The target is the bacterial ATP-dependent Clp protease adapter protein ClpS.

Target sequence: MHGSKQLSQHDWDSDSDVVTEKKTRLKKPRLFKVIFHNDNYTTMEFVVQILEQVFHKSPAESAQIMLRVHNHGSGVAGIYPREVAETKLETTIALARREGHPLMVTMEPE

Starting binder sequence: QFRPFSDEDMEKLFRKIFEEAKEKVKESPEDKEKFLEIFRELIKIFKIYSEFAEILAKKKKKLQ

Predicted structure:
């Protein structure tokens, strides 16, 4: 029942504990969900287009996310480190307003 | 609720989805994990189509 012996624990016992905690605290960036919210004026086509072009979702996944927002009120467009999430949020809002869509986009920690 | 696709835009979307699925099949004919992925994509497409079919049915009801 002790299969962990084959994991080369000899090399990683004390160093991996200390290094893992350091790396986790120092190198684990906080991830943020970018969330689209439903409204009565934005078109389905625009939402799918943004998910493909800005969030780089496949056509099938873009349609699925759009339908989730449409049917449930909100949906996650993607999950990214803070600065990337902010950039995608700002780009989406700018494109939406340019096309006359009131699409509401927020972000929150994962 | 978002404003729905026109019939034309919906057909364009499904055409993109089908073409992407076809390319995945061609790329890895021997890959069994790829085969299962194709099945998962077909299920997703069916769910998307079912939801759009409901929206279209409501639209036709209003026109009649």
């Amino acid at each position: 029942m002790h299969g962990s012996k084959q994991l080369s624990q000899h090399d990683w016992d004390s160093d991996s504990d200390v290094v893992t905690e350091k790396k986790t605290r120092l190198k684990k960036p906080r991830l943020f969900k970018v969330i689209f919210h439903n409204d009565n004026y934005t078109t389905m086509e625009f939402v799918v287009q943004i998910l493909e072009q800005v969030f780089h979702k496949s056509p099938a996944e873009s349609a699925q996310i759009m339908l989730r927002v449409h049917n449930h009120g909100s949906g996650v467009a993607g999950i990214y480190p803070r600065e990337v999430a902010e950039t995608k949020l700002e780009t989406t809002i700018a494109l939406a307003r340019r096309e006359g869509h009131p699409l509401m986009v927020t972000m929150e920690p994962e | 609720q978002f404003r729905p696709f026109s019939d034309e835009d919906m057909e364009k979307l499904f055409r993109k989805i089908f073409e992407e699925a076809k390319e995945k099949v061609k790329e890895s004919p021997e890959d069994k994990e790829k085969f299962l992925e194709i099945f998962r994509e077909l299920i997703k497409i069916f769910k998307i189509y079912s939801e759009f079919a409901e929206i279209l049915a409501k639209k036709k009801k209003k026109l009649q």

All structures here are computed, and each effect comes from comparing predicted interfaces rather than from measurement.

## Round 1: Phe2

The first substitution is phenylalanine 2 to glutamate. In the binder's N-terminal loop, Phe2 sits in a target pocket that includes Met44, Val47, Met66, Val69 and Leu103. Carrying glutamate, the design is predicted to be a weaker binder than the starting design, the running best for now. No reliable pose emerges, likely because burying a charge among these nonpolar side chains is costly.

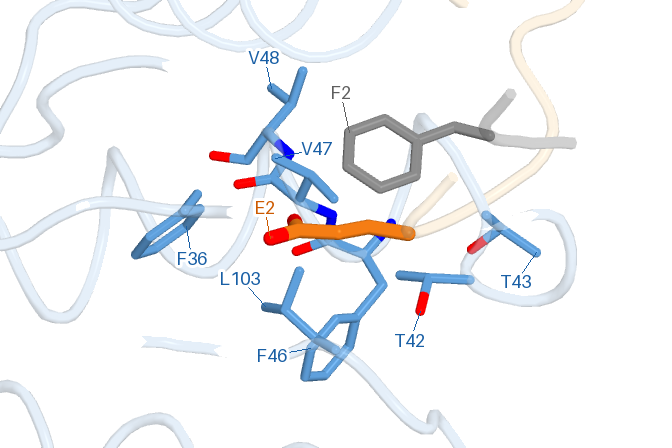
Phenylalanine 2 (old side chain, gray) to glutamate (new, orange), overlaid on the earlier pose, with target residues in blue, including Thr42, Val47 and Leu103. Each close-up shows one of several predicted models, with close polar atoms joined by dashes; the discussion ignores those that don't recur across predictions.

## Round 2: Phe5

Phenylalanine 5 to tyrosine changes a binder loop residue that lies against the target's Met44, Glu45 and Val48. The predicted outcome, compared with the running best, is a loss. The variant's placement is uncertain, but the added hydroxyl may lack room or a polar partner.

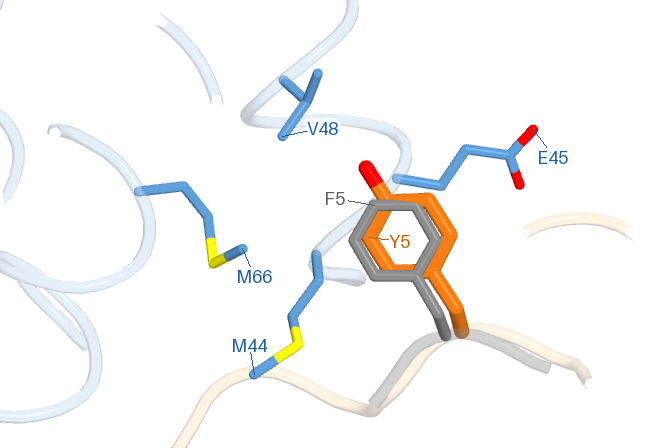
Phenylalanine 5 to tyrosine, with target Met44, Glu45, Val48 and Met66.

## Round 3: Glu51

Glutamate 51 to alanine shortens a side chain in the binder's third helix that touches the target's Leu67 and hydrogen-bonds to Asn71. The substitution greatly improves predicted affinity, and this design becomes the running best.

Ala51 makes no lasting contact, but the interface shifts around it. Binder Phe5 reaches target Met66, Phe35 meets target Ala60, and Glu20 hydrogen-bonds to that alanine's backbone. Binder Ile48 leaves target Ala60, Ala63 and Gln64. Removing the glutamate may let the helices settle into a better fit, worth more than the lost hydrogen bond.

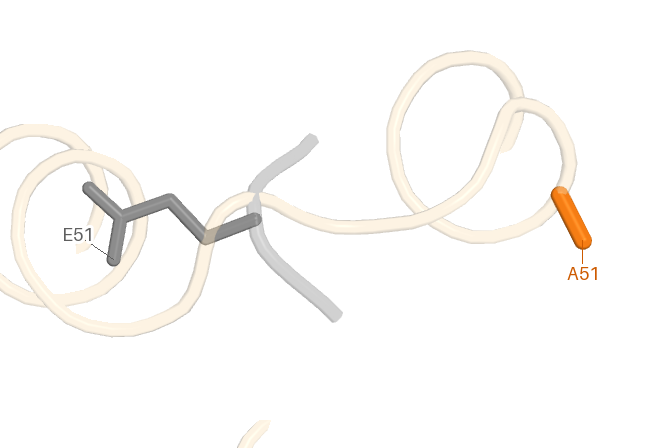
Glutamate 51 to alanine, with the old binder overlaid on the new pose and no target residue close enough to draw.

## Round 4: Ile17

Isoleucine 17 to phenylalanine alters the binder's first helix where it rests on the target's Pro59 and Ala60. With this change, the design is expected to be a much weaker binder than the running best. It finds no dependable pose, perhaps because the ring is too bulky for this close approach.

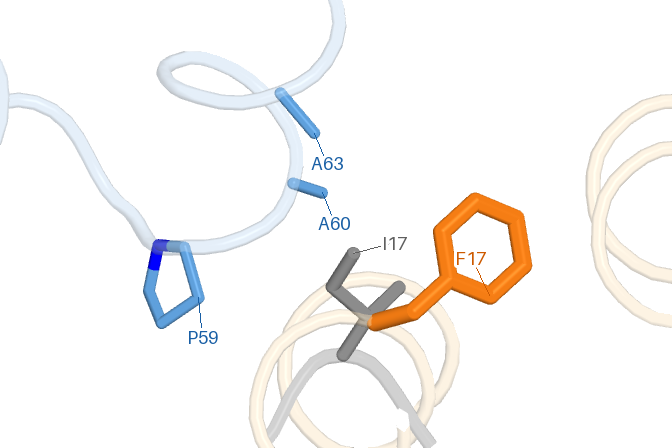
Isoleucine 17 to phenylalanine, overlaid on the earlier pose, with target Pro59, Ala60 and Ala63.

## Round 5: Glu41

Glutamate 41 to methionine replaces a residue in the binder's second helix that only grazes the target's Leu67 and Asn71. The computed result is a large loss against the running best. Met41 holds no steady contact. Binder Phe52 gains target Met44, but binder Phe35 and Ile38 lose target Ala60, and Ile38 also loses Gln64. The second helix seems to sit less well, though the contacts do not show why.

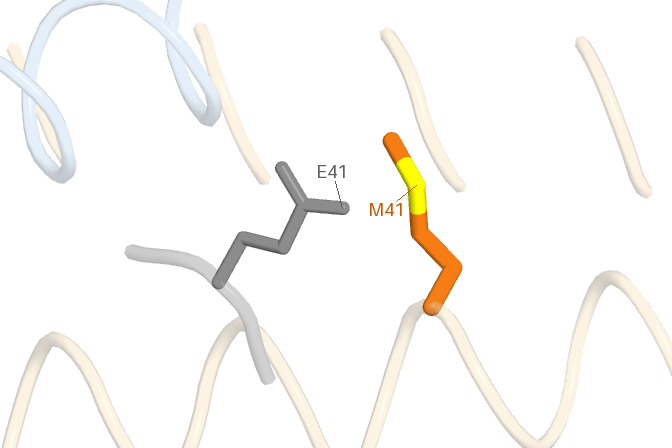
Glutamate 41 to methionine, with the old binder overlaid on the new pose and no target residue within drawing range.

## Round 6: Lys16

Lysine 16 to methionine changes a first-helix binder residue that forms a salt bridge with the target's Glu52 and touches Pro59. Predicted affinity is severely compromised, and the pose is unresolved. Methionine has a similar reach but no charge, which suggests that the salt bridge matters.

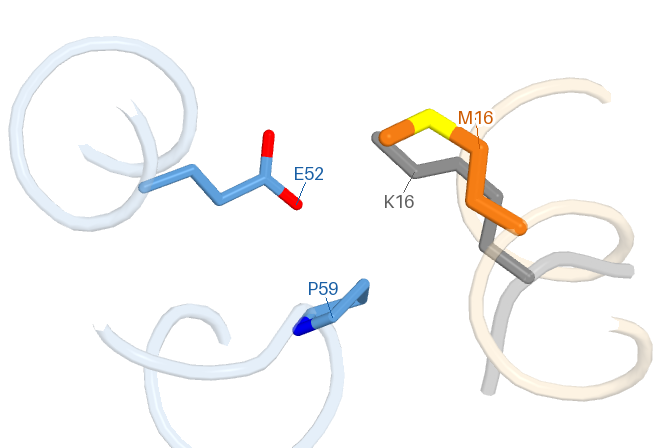
Lysine 16 to methionine, with target Glu52 and Pro59.

## Round 7: Ile17

Isoleucine 17 to serine returns to the binder's contact with target Pro59 and Ala60. Carrying serine, the binder is expected to be far weaker than the running best, and it has no reliable placement. Serine probably covers too little of this nonpolar patch. Taken with phenylalanine, it points to a need for a medium-sized hydrophobic side chain.

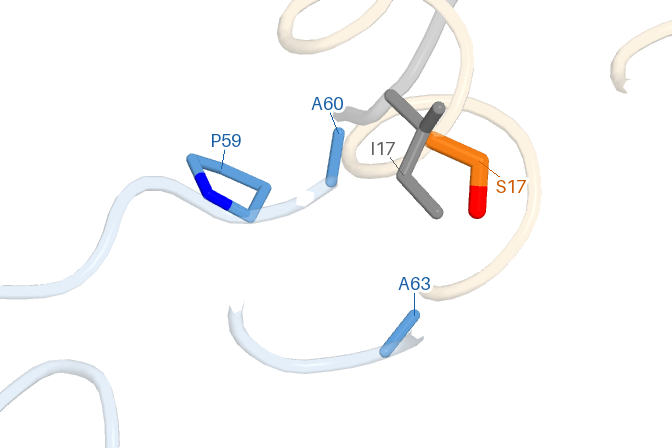
Isoleucine 17 to serine, overlaid on the earlier pose, with target Pro59, Ala60 and Ala63.

## Round 8: Leu42

Leucine 42 to tyrosine changes a second-helix binder residue that leans on the target's Leu67. The modelled outcome is a large loss relative to the running best. No trustworthy pose results, possibly because a long, rigid ring cannot fit where the two leucines meet.

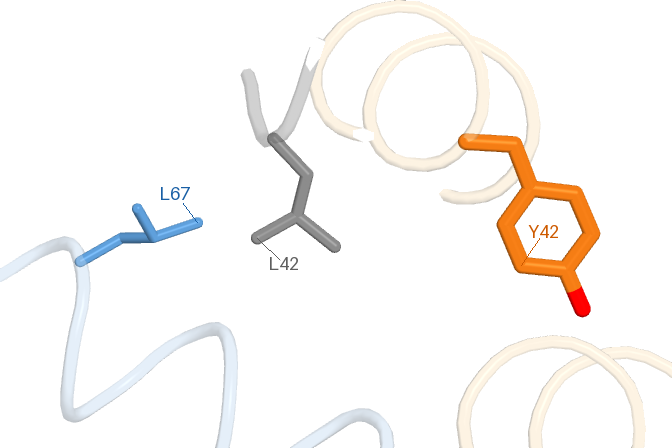
Leucine 42 to tyrosine, overlaid on the earlier pose, with target Leu67.

## Round 9: Gln1

Glutamine 1 to serine changes the binder's first residue. Its backbone hydrogen-bonds to the target's Asp39 and Asn40, and it also touches and hydrogen-bonds to His70. Predicted affinity improves, so serine joins Ala51 in the running best.

Ser1 keeps the backbone bonds and gives up His70. Elsewhere, binder Glu41 gains target Leu67, while binder Phe46 loses target Met44. The backbone appears to do the essential work here, and a small side chain may let the terminus seat more easily.

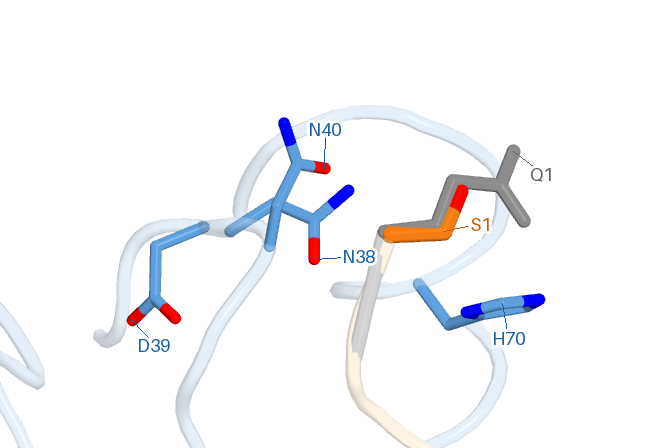
Glutamine 1 to serine, with target Asn38, Asp39, Asn40 and His70.

## Round 10: Leu42

Leucine 42 to tyrosine is tried again, now with Ser1 in the binder and Leu42 still against target Leu67. The variant is predicted to be a much weaker binder than the running best. This time there is a pose, in which Tyr42 has no stable target contact. Binder Phe5 gains target Val48 as binder Leu13 loses it, and binder Glu20 loses its hydrogen bonds to target Ser58 and Ala60. A poorly fitting ring may therefore disturb the neighbouring helix too.

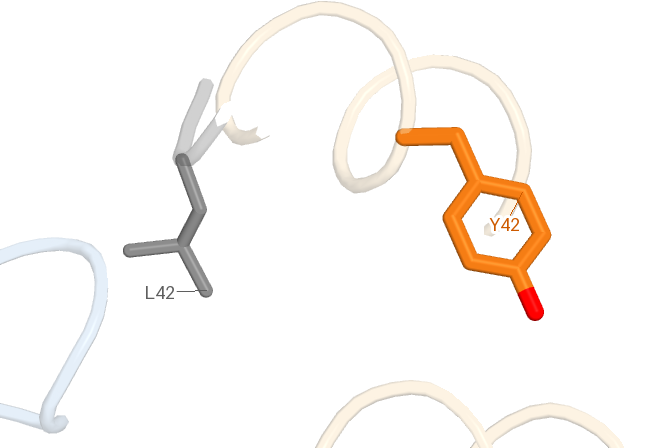
Leucine 42 to tyrosine, with the old binder overlaid on the new pose and no target residue near enough to draw.

## Round 11: Glu20

Glutamate 20 to isoleucine replaces a first-helix binder residue that hydrogen-bonds to the target's Ser58 and the backbone of Ala60, which it also touches. Against the running best, the predicted outcome is a heavy loss. The pose is uncertain, and the likely cause is that isoleucine's side chain cannot accept hydrogen bonds.

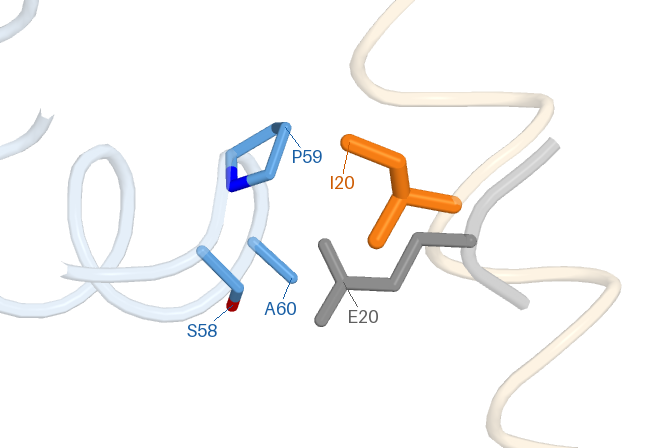
Glutamate 20 to isoleucine, overlaid on the earlier pose, with target Ser58, Pro59 and Ala60.

## Round 12: Phe2

Phenylalanine 2 to tryptophan enlarges the binder's ring in the pocket lined by target Met44, Val47, Met66, Val69, His70 and Leu103. Predicted affinity is roughly conserved, and the running best keeps phenylalanine. Trp2 reaches target Phe36 and His37 and adds hydrogen bonds to Asn38 and Asp39, but loses Met44 and His70. The pocket seems to accept either aromatic ring, with gains and losses cancelling.

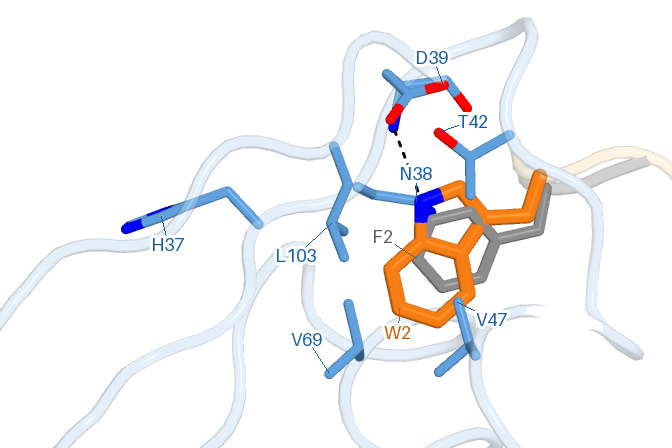
Phenylalanine 2 to tryptophan, with target residues including His37, Asn38, Asp39, Val47 and Leu103.

## Round 13: Leu42

Leucine 42 to methionine varies the binder's contact with target Leu67 once more. Carrying methionine, the design is predicted to be a weaker binder than the running best. Met42 only brushes target Leu67, and binder Glu41 loses its contact there. Since tyrosine also fares poorly, leucine's compact, branched shape seems to matter beyond hydrophobicity alone.

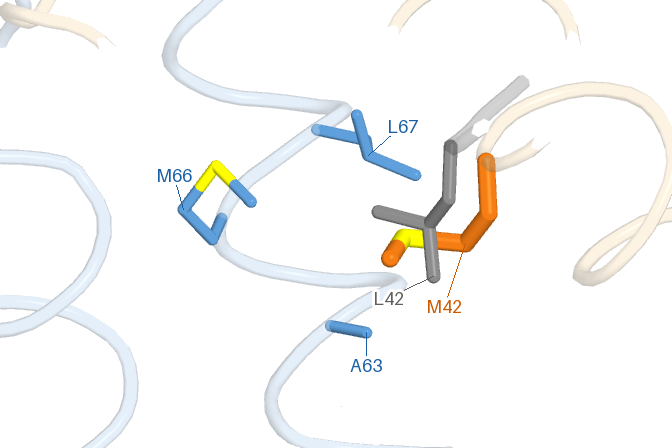
Leucine 42 to methionine, with target Ala63, Met66 and Leu67.

## Round 14: Glu20

Glutamate 20 to aspartate shortens the binder side chain that hydrogen-bonds to target Ser58 and Ala60. The computed outcome is a large loss against the running best. Asp20 touches target Pro59 but makes neither bond, and binder Glu41 parts from target Leu67. Charge alone is evidently insufficient: both replacements at this position suggest that it needs an acceptor with glutamate's reach.

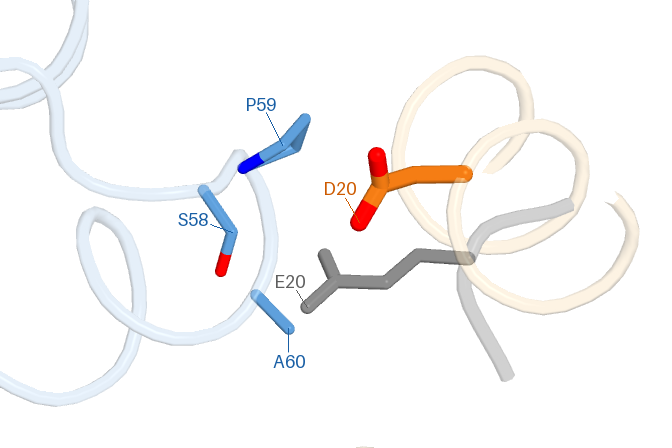
Glutamate 20 to aspartate, with target Ser58, Pro59 and Ala60.

## Round 15: Asp9

Aspartate 9 to glutamine changes a first-helix binder residue that lies against the target's Glu45, placing two negative charges close together. The substitution improves predicted affinity and is carried into the running best. Gln9 still touches target Glu45, although binder Leu13 loses target Val48. Relief of the charge repulsion is the likely benefit.

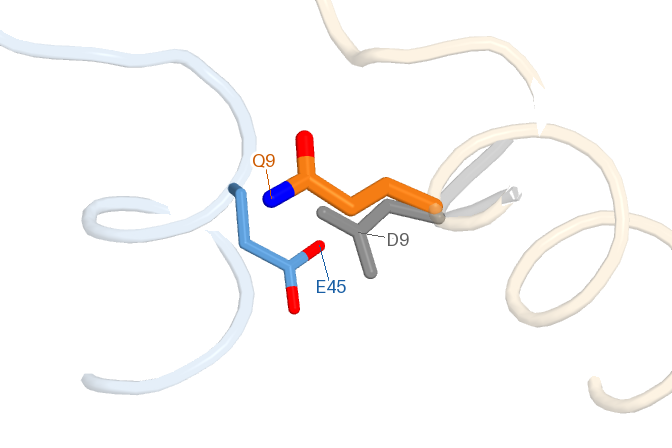
Aspartate 9 to glutamine, with target Glu45.

## Round 16: Lys12

Lysine 12 to arginine changes a first-helix binder residue with no persistent target contact. The variant is expected to be about as strong a binder as the running best, which retains lysine. Arg12 forms a salt bridge with target Glu45, but competition from water may leave such a pair with little net value.

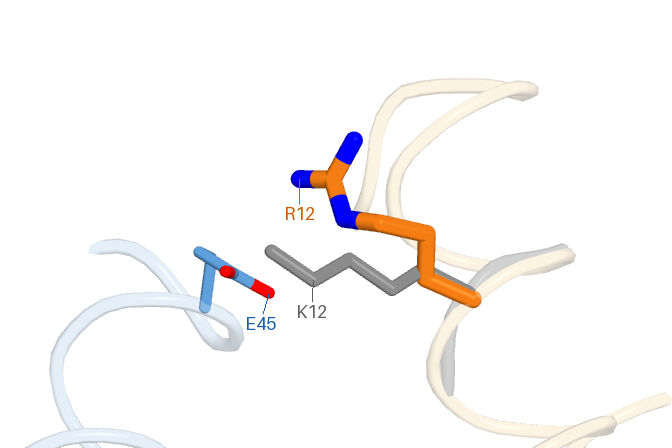
Lysine 12 to arginine, with target Glu45.

## Round 17: Arg3

Arginine 3 to phenylalanine alters a binder loop residue that lies along the target's Asn40, Tyr41 and Thr43, with backbone hydrogen bonds to Thr42 and Met44. The predicted result is a large loss relative to the running best. Phe3 keeps the backbone bonds and Thr43 but loses Asn40 and Tyr41. A rigid ring apparently cannot follow this target loop as arginine does.

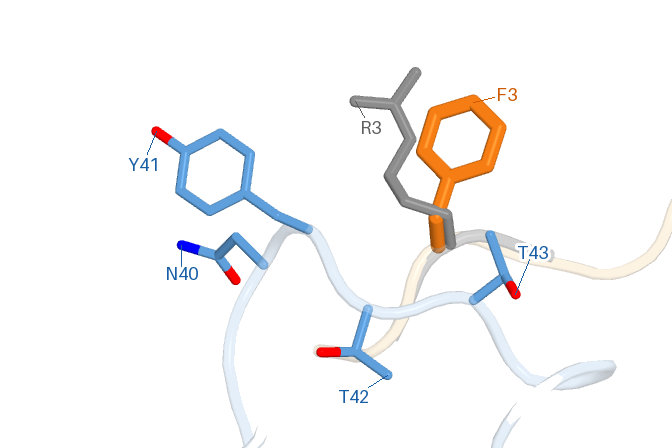
Arginine 3 to phenylalanine, with target Asn40, Tyr41, Thr42 and Thr43.

## Round 18: Lys47

Lysine 47 to leucine changes a residue in the loop after the binder's second helix that has no regular contact with the target. Predicted affinity is compromised. Leu47 does not engage the target either, so the contacts leave this result unexplained.

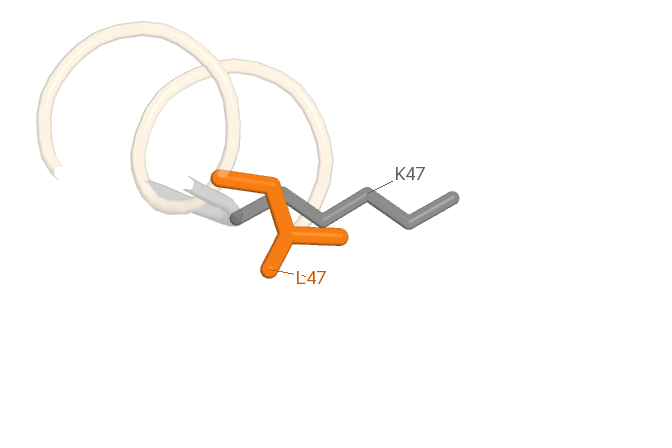
Lysine 47 to leucine, with no target residue close enough to draw.

## Round 19: Arg3

Arginine 3 to threonine puts a short polar residue where the binder runs along target Asn40, Tyr41 and Thr43. Carrying it, the binder is predicted to be far weaker than the running best. Like phenylalanine, threonine preserves the backbone bonds and the Thr43 contact while losing Asn40 and Tyr41. The shared loss suggests that arginine's long side chain contributes substantially.

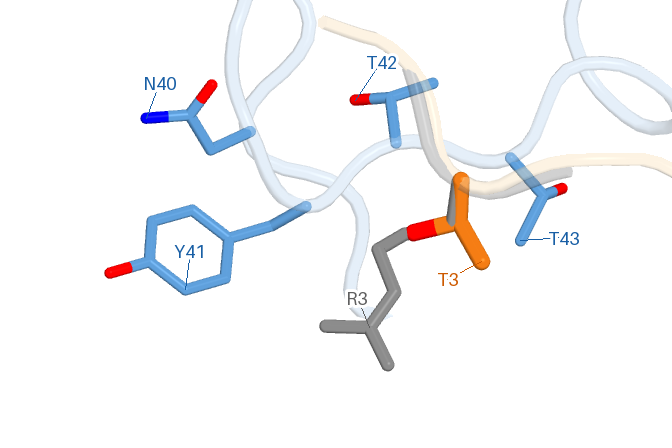
Arginine 3 to threonine, with target Asn40, Tyr41, Thr42 and Thr43.

## What the target wants

The best design overall combines glutamate 51 to alanine, glutamine 1 to serine and aspartate 9 to glutamine. It is predicted to bind far better than the start, with a confidently modelled interface.

Final binder sequence: SFRPFSDEQMEKLFRKIFEEAKEKVKESPEDKEKFLEIFRELIKIFKIYSAFAEILAKKKKKLQ

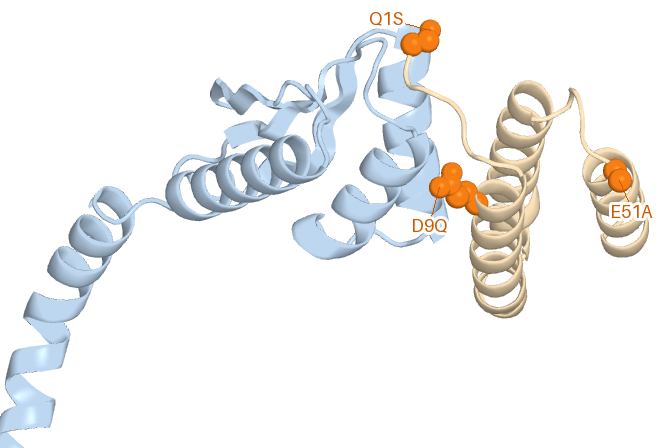
The final complex, with the target in pale blue, the binder in pale orange and the side chains that differ from the start as orange spheres.

The predictions favor a binder whose N-terminal backbone hydrogen-bonds along the target's Asn38 to Met44 segment. In that binder loop, they favor serine over glutamine at position 1, phenylalanine or tryptophan in the pocket at 2, arginine along target Asn40 and Tyr41 at 3, and phenylalanine over tyrosine at 5.

In the binder's helices, they favor neutral Gln9 beside target Glu45, positive Lys16 opposite target Glu52, and Glu20 long enough to bond to target Ser58 and Ala60. Medium-sized, branched hydrophobic residues suit the close contacts: binder Ile17 on target Pro59 and Ala60, and binder Leu42 on target Leu67. Alanine is preferred to glutamate at binder position 51.

The predictions argue against an acid in the pocket or beside target Glu45, aromatic rings at binder positions 17 and 42, and hydrophobic replacements for the binder's Lys16, Glu20, Glu41 or Lys47. An added salt bridge or hydrogen bond is no guarantee of a predicted gain, so each is best judged by how the whole interface settles.